Designing a minibinder against bacterial arsenate reductase

A protein surface that mixes carboxylates with small hydrophobic patches poses an awkward chemical problem. Covering nonpolar groups is favorable, but stripping water from the charges beside them is costly. The largely helical site considered here, on bacterial arsenate reductase, was such a surface, and its partner was a 64-residue helical minibinder.

The target sequence was: MYELIADKMTILYGIKNCDSVKKARLWLDNHEVTYQFHDFRVDGLSPEQLADFIDKAGWENLLNKRSTSWRQLDDQQKTNLNVSKATSLMLDNLTLIKRPVLETGEQLFIGFNTEKYQTLL

The starting binder was: SEFEELLREARKLDKKSQKELLREIEKNAKIKDEKKRRRKYRVIRLMIEYYEERLRRRRRRRRQ

Predicted complex (target, then binder):
């Protein structure tokens, strides 16, 4: 059956020492959910991976406007945003991507939300 | 065809970007499930837009 070839892999993306990422990992471990951890600072993120996130969730949902990295951008970088500019910003500095991101099958969950995570069980 | 169009777009880019895009374009052509193929096509188009912008930035930085 092609279901095994298209195997639903659960991957948690983030930065290892981030509090929300730690909470997500603890939740997944406690509920015995099998997953791989993808650390932005160690593993990076390819243009293909980010484009896939954007297709699933939209760039506006992924862009972390609460980060110090966002505040440090000049005004021209922040105006007239579109998918192309947002993609470039996020690939240039992965801290501009909200975290954690949980990918399971074709679903993408942005941020740690226990109610949403409960659907994995 | 969509496959030939993607190849044509990719060839306009730097060699490293071409290689990565070609790999993804070839994978897309082999996908039988129509929904999955359409999604991957959209992903590839986003990648092309990014590589085009990156190349454009590099050329502006080097103009003198």
């Amino acid at each position: 059956m092609y279901e095994l070839i298209a195997d639903k892999m659960t991957i948690l993306y983030g930065i290892k020492n981030c509090d929300s990422v730690k909470k997500a990992r603890l939740w997944l471990d406690n509920h015995e959910v099998t997953y791989q951890f993808h650390d932005f600072r160690v593993d990076g993120l390819s243009p293909e991976q980010l484009a896939d996130f954007i297709d699933k969730a939209g760039w506006e949902n992924l862009l972390n406007k609460r980060s110090t990295s966002w505040r440090q951008l000049d005004d021209q970088q922040k105006t007239n945003l579109n998918v192309s500019k947002a993609t470039s910003l996020m690939l240039d500095n992965l801290t501009l991507i909200k975290r954690p991101v949980l990918e399971t099958g074709e679903q993408l969950f942005i941020g740690f939300n226990t109610e949403k995570y409960q659907t994995l069980l | 065809s969509e496959f030939e169009e993607l190849l044509r777009e990719a060839r306009k880019l730097d060699k490293k970007s071409q290689k990565e895009l070609l790999r993804e374009i070839e994978k897309n052509a082999k996908i039988k499930d129509e929904k999955k193929r359409r999604r991957k096509y959209r992903v590839i188009r986003l990648m092309i837009e990014y590589y085009e912008e990156r190349l454009r930035r590099r050329r502006r930085r080097r103009r003198q």

All the structures and effects described here were predicted by models, and none was checked by experiment. In the starting model, the binder laid its third helix across two stretches of the target, roughly P47 to D55 and V83 to D92. Each mutant carried substitutions in the binder and was compared with the template, meaning the best design up to that point.

1. V43M lengthened a binder side chain in helix 3 that rested against target A51, D52 and D55. The mutant was expected to reduce affinity sharply, and valine was kept. No reliable binding arrangement emerged, so the methionine's contacts could not be assigned. A position facing a residue as small as alanine probably lay where the helices approached closely, leaving little room for a longer side chain.

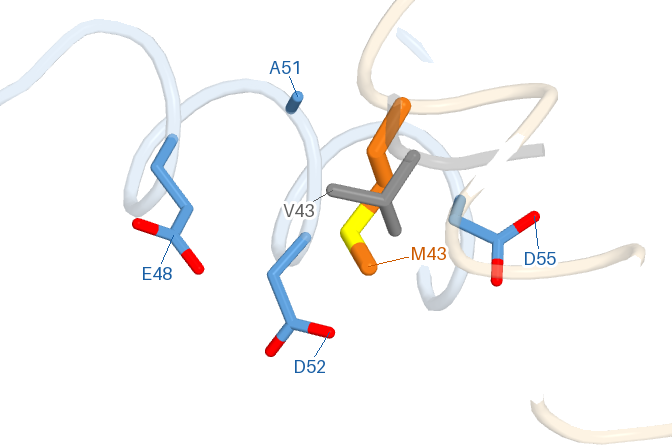
V43M beside target E48, A51, D52 and D55, with the old side chain in gray, the new one in orange and target residues in blue. Each close-up shows one of several predicted models, with close polar atoms joined by dashes; only those that persist from model to model count as bonds in the text.

2. E53H replaced a helix 3 glutamate that only grazed target S84 and S88. A reduction in affinity was expected, and the template was unchanged. The mutant could not be placed on the target with confidence. The glutamate's faint contacts did not explain why histidine fared worse.

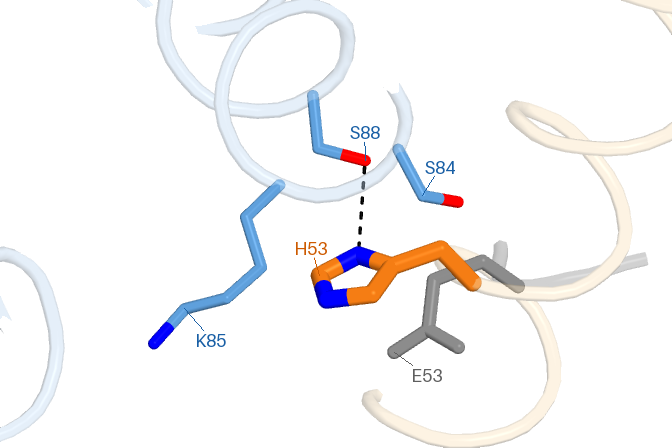
E53H near target S84, K85 and S88.

3. K40R exchanged one positive residue for another in helix 3, where the lysine formed a salt bridge with target E48. This substitution was expected to enhance affinity, and the mutant became the template. The arginine kept the bridge to E48 and also paired with target D52. Its broad guanidinium group probably spanned these carboxylates, a helical turn apart, more easily than the compact amino group of lysine could.

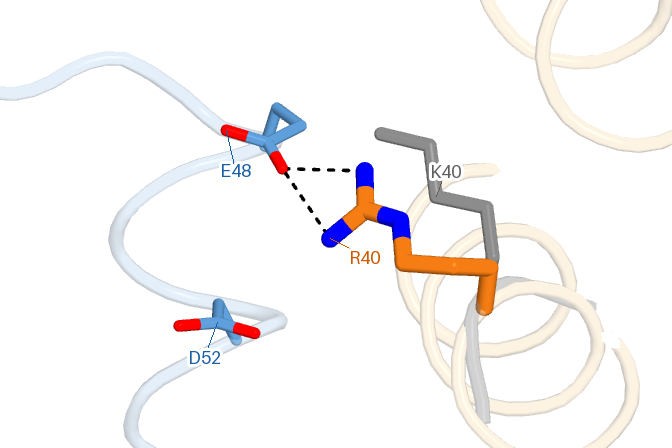
K40R with target E48 and D52.

4. R39L and Y50F were made together in helix 3. Binder R39 formed salt bridges with target D52, D55 and E106 while lying against the like-charged K56, and binder Y50 nestled among target P47, T87, S88 and L91. The pair was expected to reduce affinity greatly and was dropped. The model gave no dependable complex. Losing the arginine's charge was a plausible cause, but its effect could not be separated from the loss of the tyrosine hydroxyl.

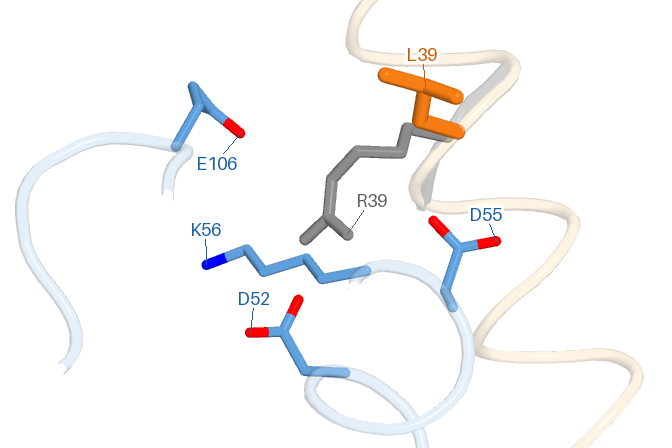
R39L overlaid on the template's pose, with target D52, D55, K56 and E106.

5. R40E reversed the charge of the binder arginine that bridged target E48 and D52. Predicted affinity fell steeply, so arginine stayed. Although no trustworthy pose was available to inspect, the likely reason was electrostatic: glutamate would remove the salt bridges and set a negative charge against the same carboxylates.

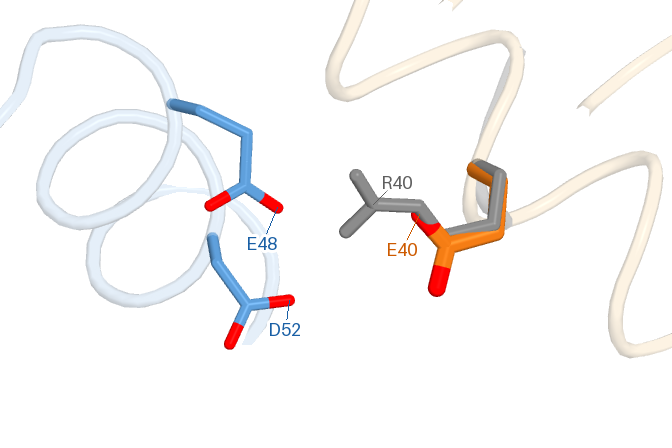
R40E superimposed on the template's pose, facing target E48 and D52.

6. Y50R and Y51K turned neighboring helix 3 tyrosines into positive residues. Binder Y50 touched target P47, T87, S88 and L91, and binder Y51 also leaned on P47. Together the substitutions were expected to reduce affinity severely, and neither was retained. The binding mode became uncertain. Aromatic rings pack well against proline and leucine, and flexible, charged chains were probably poor substitutes on this uncharged patch.

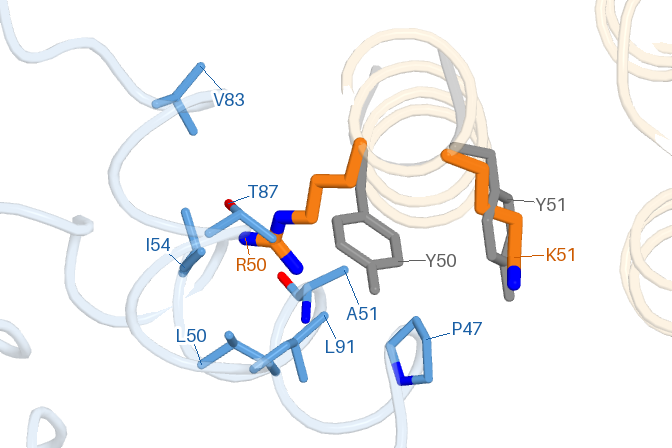
Y50R and Y51K laid onto the template's pose, with target residues including P47, A51, T87 and L91.

7. Y50R alone removed the ring that lay against target P47, T87, S88 and L91, leaving binder Y51 in place. It too was expected to reduce affinity greatly and was discarded. Again no convincing complex formed in the model. The change at binder position 50 was therefore sufficient for a large predicted loss, probably through poorer packing, although this did not show that Y51K was harmless.

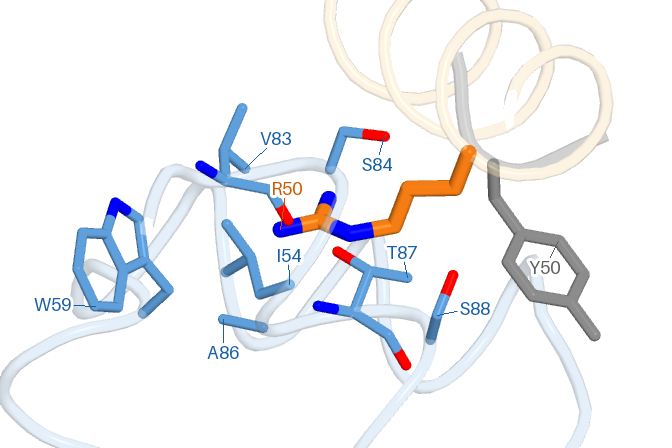
Y50R overlaid on the template's pose, near target I54, V83, T87 and S88.

8. R57H altered a binder arginine farther along helix 3 that made a salt bridge with target D92. The expected result was a large reduction in affinity, and arginine was retained. The mutant's placement was unreliable. Histidine is shorter and mostly uncharged at neutral pH, so it may have left D92 without a partner in this template.

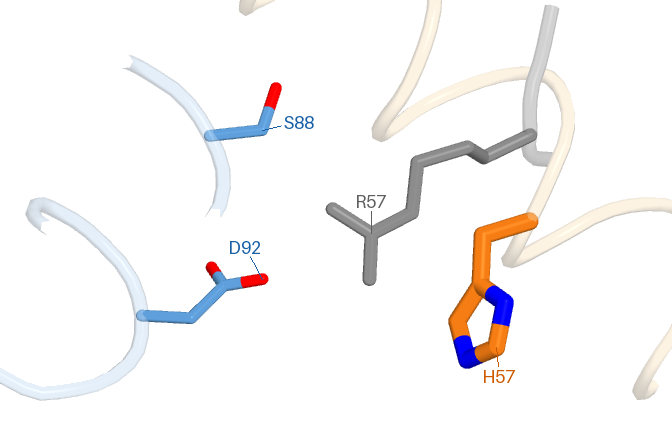
R57H beside target S88 and D92.

9. L46I swapped a helix 3 leucine for its isomer at a position packed against target A51, I54 and V83. Affinity was expected to be enhanced, and the substitution joined K40R in the template. The isoleucine still touched A51 and I54 but traded V83 for target D55. Elsewhere, binder E53 settled against target S84, and binder R57 gained a hydrogen bond to target S88. Branching closer to the backbone may have seated the helix a little differently while preserving its hydrophobic contact.

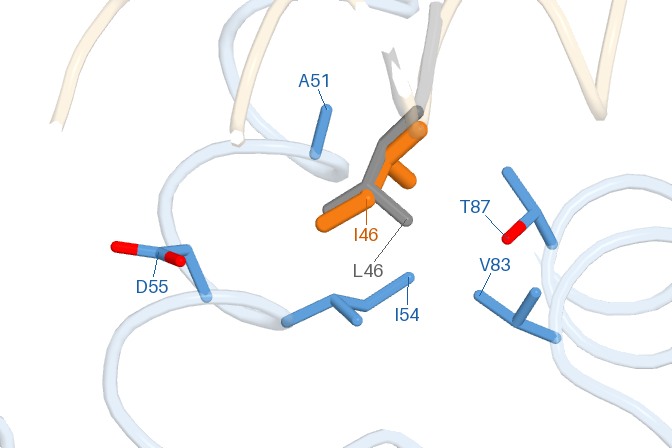
L46I among target A51, I54, D55, V83 and T87.

10. I46P and M47Q changed adjacent residues in helix 3. The isoleucine contacted target A51, I54 and D55, and the methionine lay along target E48. This mutant was expected to reduce affinity substantially and was set aside. Its contacts could not be established. Proline lacks the backbone NH needed for helical hydrogen bonding, which made distortion of the binding helix a reasonable suspicion, though M47Q may also have contributed.

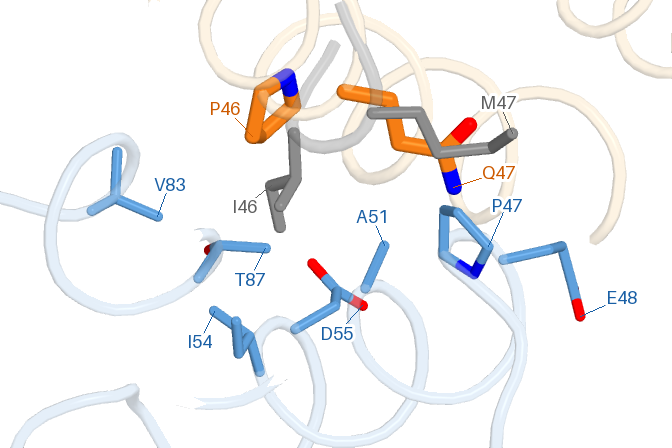
I46P and M47Q placed on the template's pose, with target E48, A51, I54 and D55.

11. E49N and Y50H were combined in helix 3. Binder E49 only brushed target V83 and S84, whereas binder Y50 covered target P47, T87, S88 and L91. A large loss of affinity was predicted, and the template stood. The model did not settle on a bound arrangement. The smaller, more polar histidine ring may have covered the patch poorly, but neither substitution was examined alone.

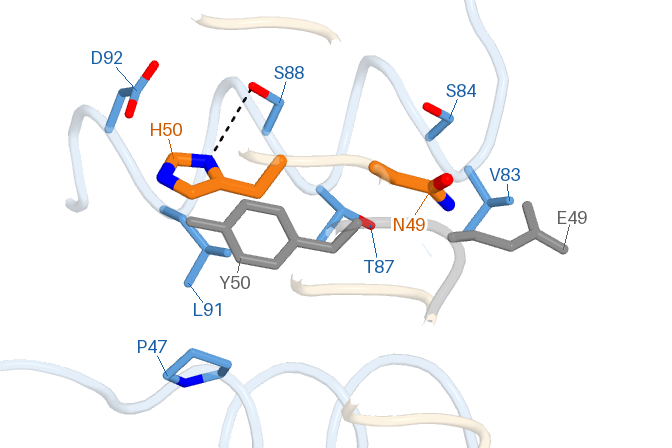
Y50H and E49N with target P47, V83, S84, T87, S88 and L91.

12. R40Y and Y50E replaced the binder arginine paired with target E48 and D52 and the tyrosine seated on target P47, T87, S88 and L91. The combination was expected to reduce affinity drastically and was not carried forward. No credible pose resulted. Either change could have been responsible, since one took a positive charge away from acidic partners and the other put a carboxylate against a partly hydrophobic surface.

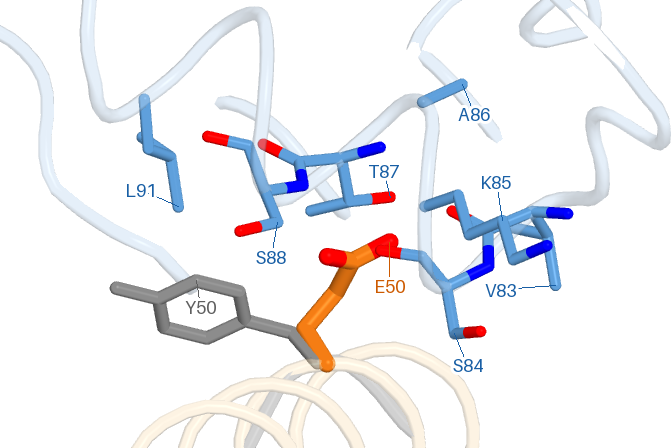
Y50E overlaid on the template's pose, near target V83, T87, S88 and L91.

13. L55Y enlarged a helix 3 residue that had no persistent contact with the target. It was expected to reduce affinity greatly, so leucine remained. The tyrosine made no persistent contact either, and the interface offered no explanation. An effect on the packing of the binder's own helices was one possibility.

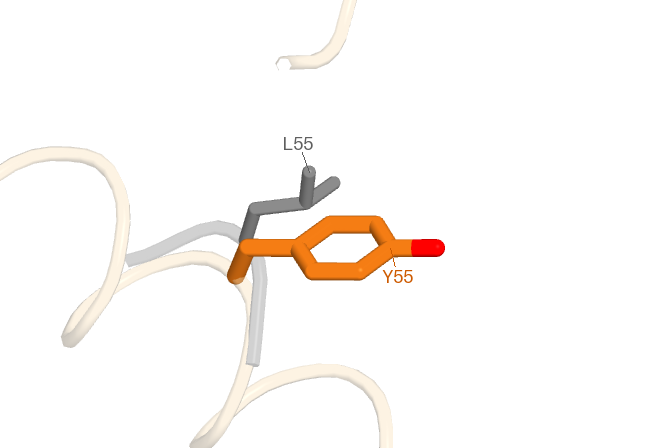
L55Y on the binder, with no target residue near enough to be drawn.

14. I46D put a carboxylate where the binder's isoleucine met target A51, I54 and D55. The mutant was rejected, with a steep reduction in affinity expected. It could not be positioned reliably. Aspartate probably sacrificed the nonpolar packing that both leucine and isoleucine had supplied, while bringing a like charge close to target D55.

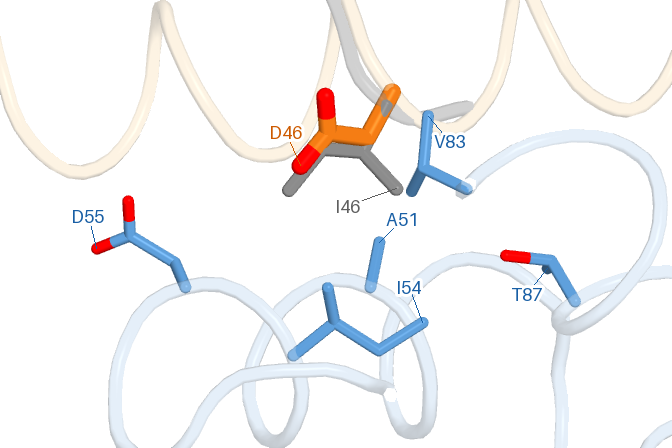
I46D laid onto the template's pose, among target A51, I54, D55, V83 and T87.

15. E2V and E53L replaced glutamates in different parts of the binder. E2, in helix 1, had no lasting target contact, while E53, in helix 3, rested on target S84. The pair was expected to enhance affinity, and both entered the template. Binder V2 stayed out of the interface, L53 packed against target S84 and K85, and binder I46 picked up target V83. Leucine plausibly suited the hydrocarbon portion of that lysine, although a contribution from E2V could not be excluded.

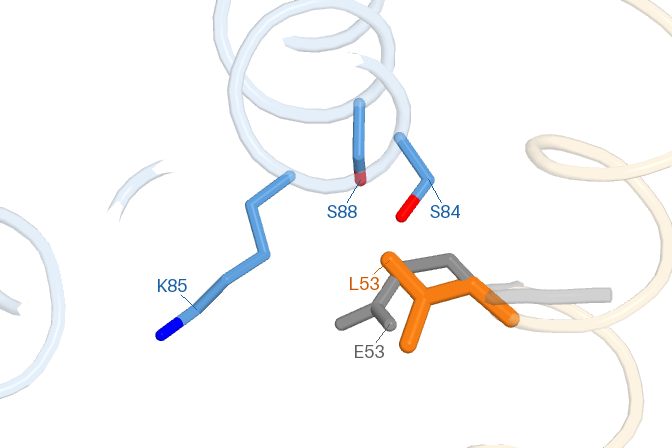
E53L beside target S84, K85 and S88.

16. E9K reversed a charge in helix 1, at a position without stable target contacts. The substitution was expected to reduce affinity and was left out. The lysine likewise did not engage the target, but binder E24 lost its packing against target E48. This suggested an indirect effect, for which the contacts gave no clear mechanism.

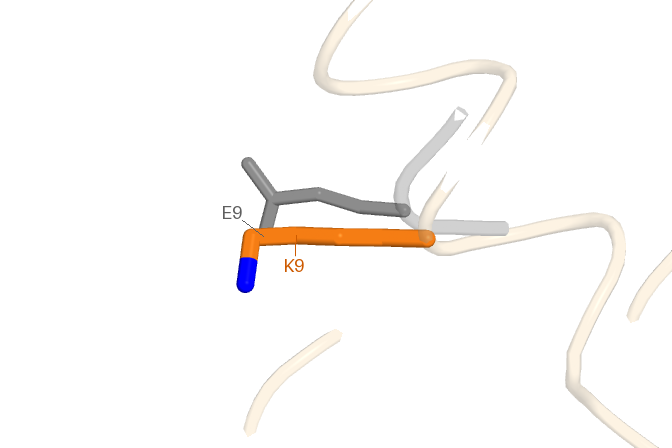
E9K on the binder, with no target residue within drawing range.

17. R57E reversed the charge of a helix 3 arginine that, in this template, only skimmed target S88. Affinity was expected to remain about the same, and the template kept its arginine. The glutamate also skimmed S88, while binder R54 gained a hydrogen bond to S88 and a salt bridge with target D92. That neighbor may have compensated. The contrast with R57H probably also reflected context, since the earlier substitution had removed a salt bridge that R57 was no longer making.

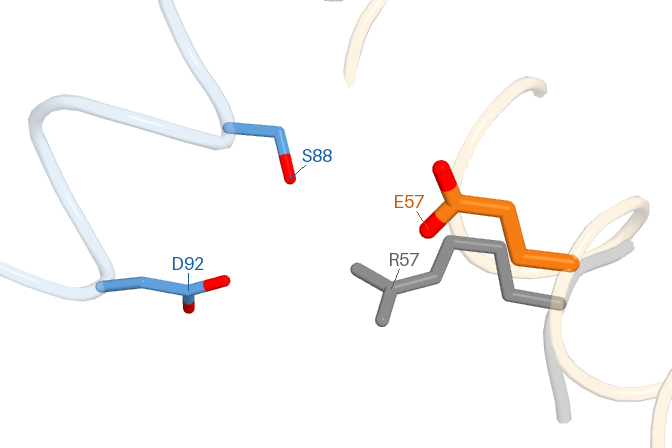
R57E near target S88 and D92.

18. E24K and N28A both lay in helix 2. Binder E24 pressed against target E48 despite their shared negative charge, and binder N28 had no consistent target contact. Enhanced affinity was expected, and both substitutions were adopted. The lysine kept the packing and formed a salt bridge with E48, while the alanine remained out of contact. Meanwhile, binder R40 lost its bridge to target D52, and binder E20 came near the like-charged E48. Turning repulsion into attraction probably outweighed those costs, though N28A might also have helped by favoring a helix.

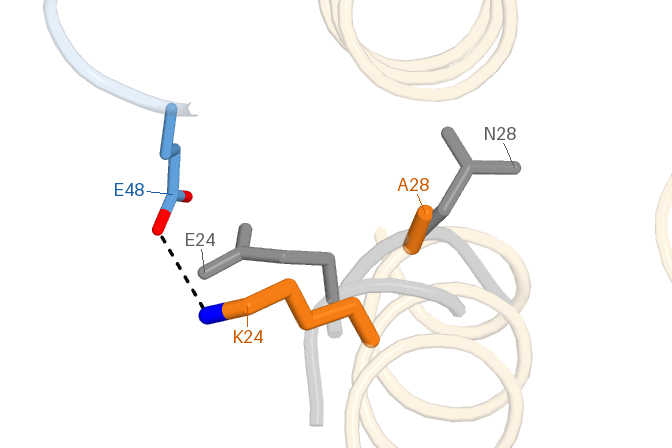
E24K and N28A with target E48.

19. R39E and Y51I were paired in helix 3. Binder R39 formed salt bridges with target D52 and D55, hydrogen-bonded to the D52 backbone and lay against target K56, while binder Y51 touched target P47. The mutant was expected to reduce affinity sharply and was not kept. Its bound geometry was unresolved. Repulsion from the aspartates may have outweighed any attraction to K56, and losing the ring beside P47 may have added to the cost, but the two effects were not separated.

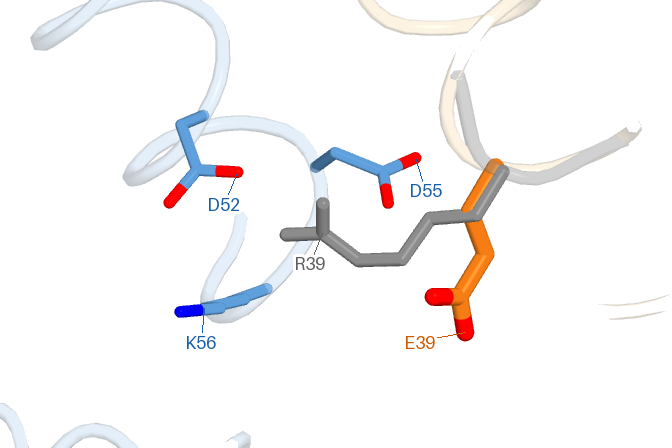
R39E superimposed on the template's pose, with target D52, D55 and K56.

The best design overall was mutant 18, which carried E2V, E24K, N28A, K40R, L46I and E53L. Together these substitutions were expected to enhance affinity greatly over the starting binder, and the interface was modelled with confidence.

Its sequence was: SVFEELLREARKLDKKSQKELLRKIEKAAKIKDEKKRRRRYRVIRIMIEYYELRLRRRRRRRRQ

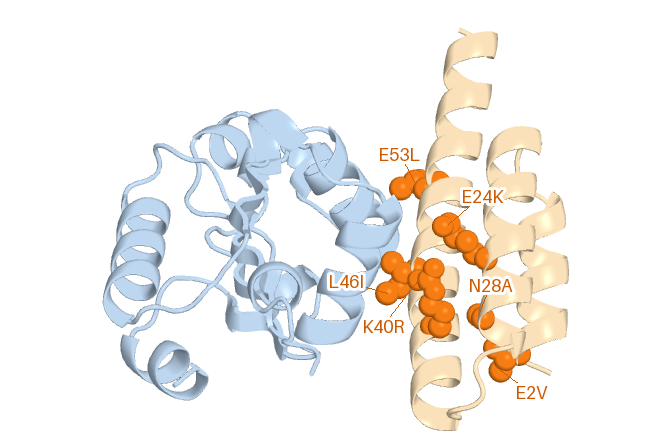
The whole final complex, with the target in pale blue, the binder in pale orange and side chains that differ from the start as orange spheres.

For this target, the predictions favored a binder that met the acidic stretch of E48, D52 and D55 with positive side chains. Arginine was preferred to lysine at binder position 40, and glutamate there was strongly disfavored. Binder R39 and R42 paired with the target's aspartates, although R39 was changed only in double mutants and R42 was never varied. Lysine at binder position 24, introduced alongside N28A, gave target E48 another partner.

Beside those charges, the predictions favored closely fitted, uncharged side chains on the binder: compact valine at 43, isoleucine at 46 against target A51, I54 and V83, and tyrosine at 50 over target P47, T87, S88 and L91. Leucine at 53, methionine at 47 and tyrosine at 51 completed the packing, with support only from paired substitutions. Binder position 57 tolerated glutamate when R54 reached target D92, but fared badly as histidine in an earlier template.

The changes to avoid, according to the models, were a longer side chain such as methionine at binder position 43, a charge at 46 or 50, an acid facing the target's carboxylates and, probably, proline within the binding helix. Positions outside the interface also called for care, since both L55Y and E9K were expected to reduce affinity without steadily touching the target.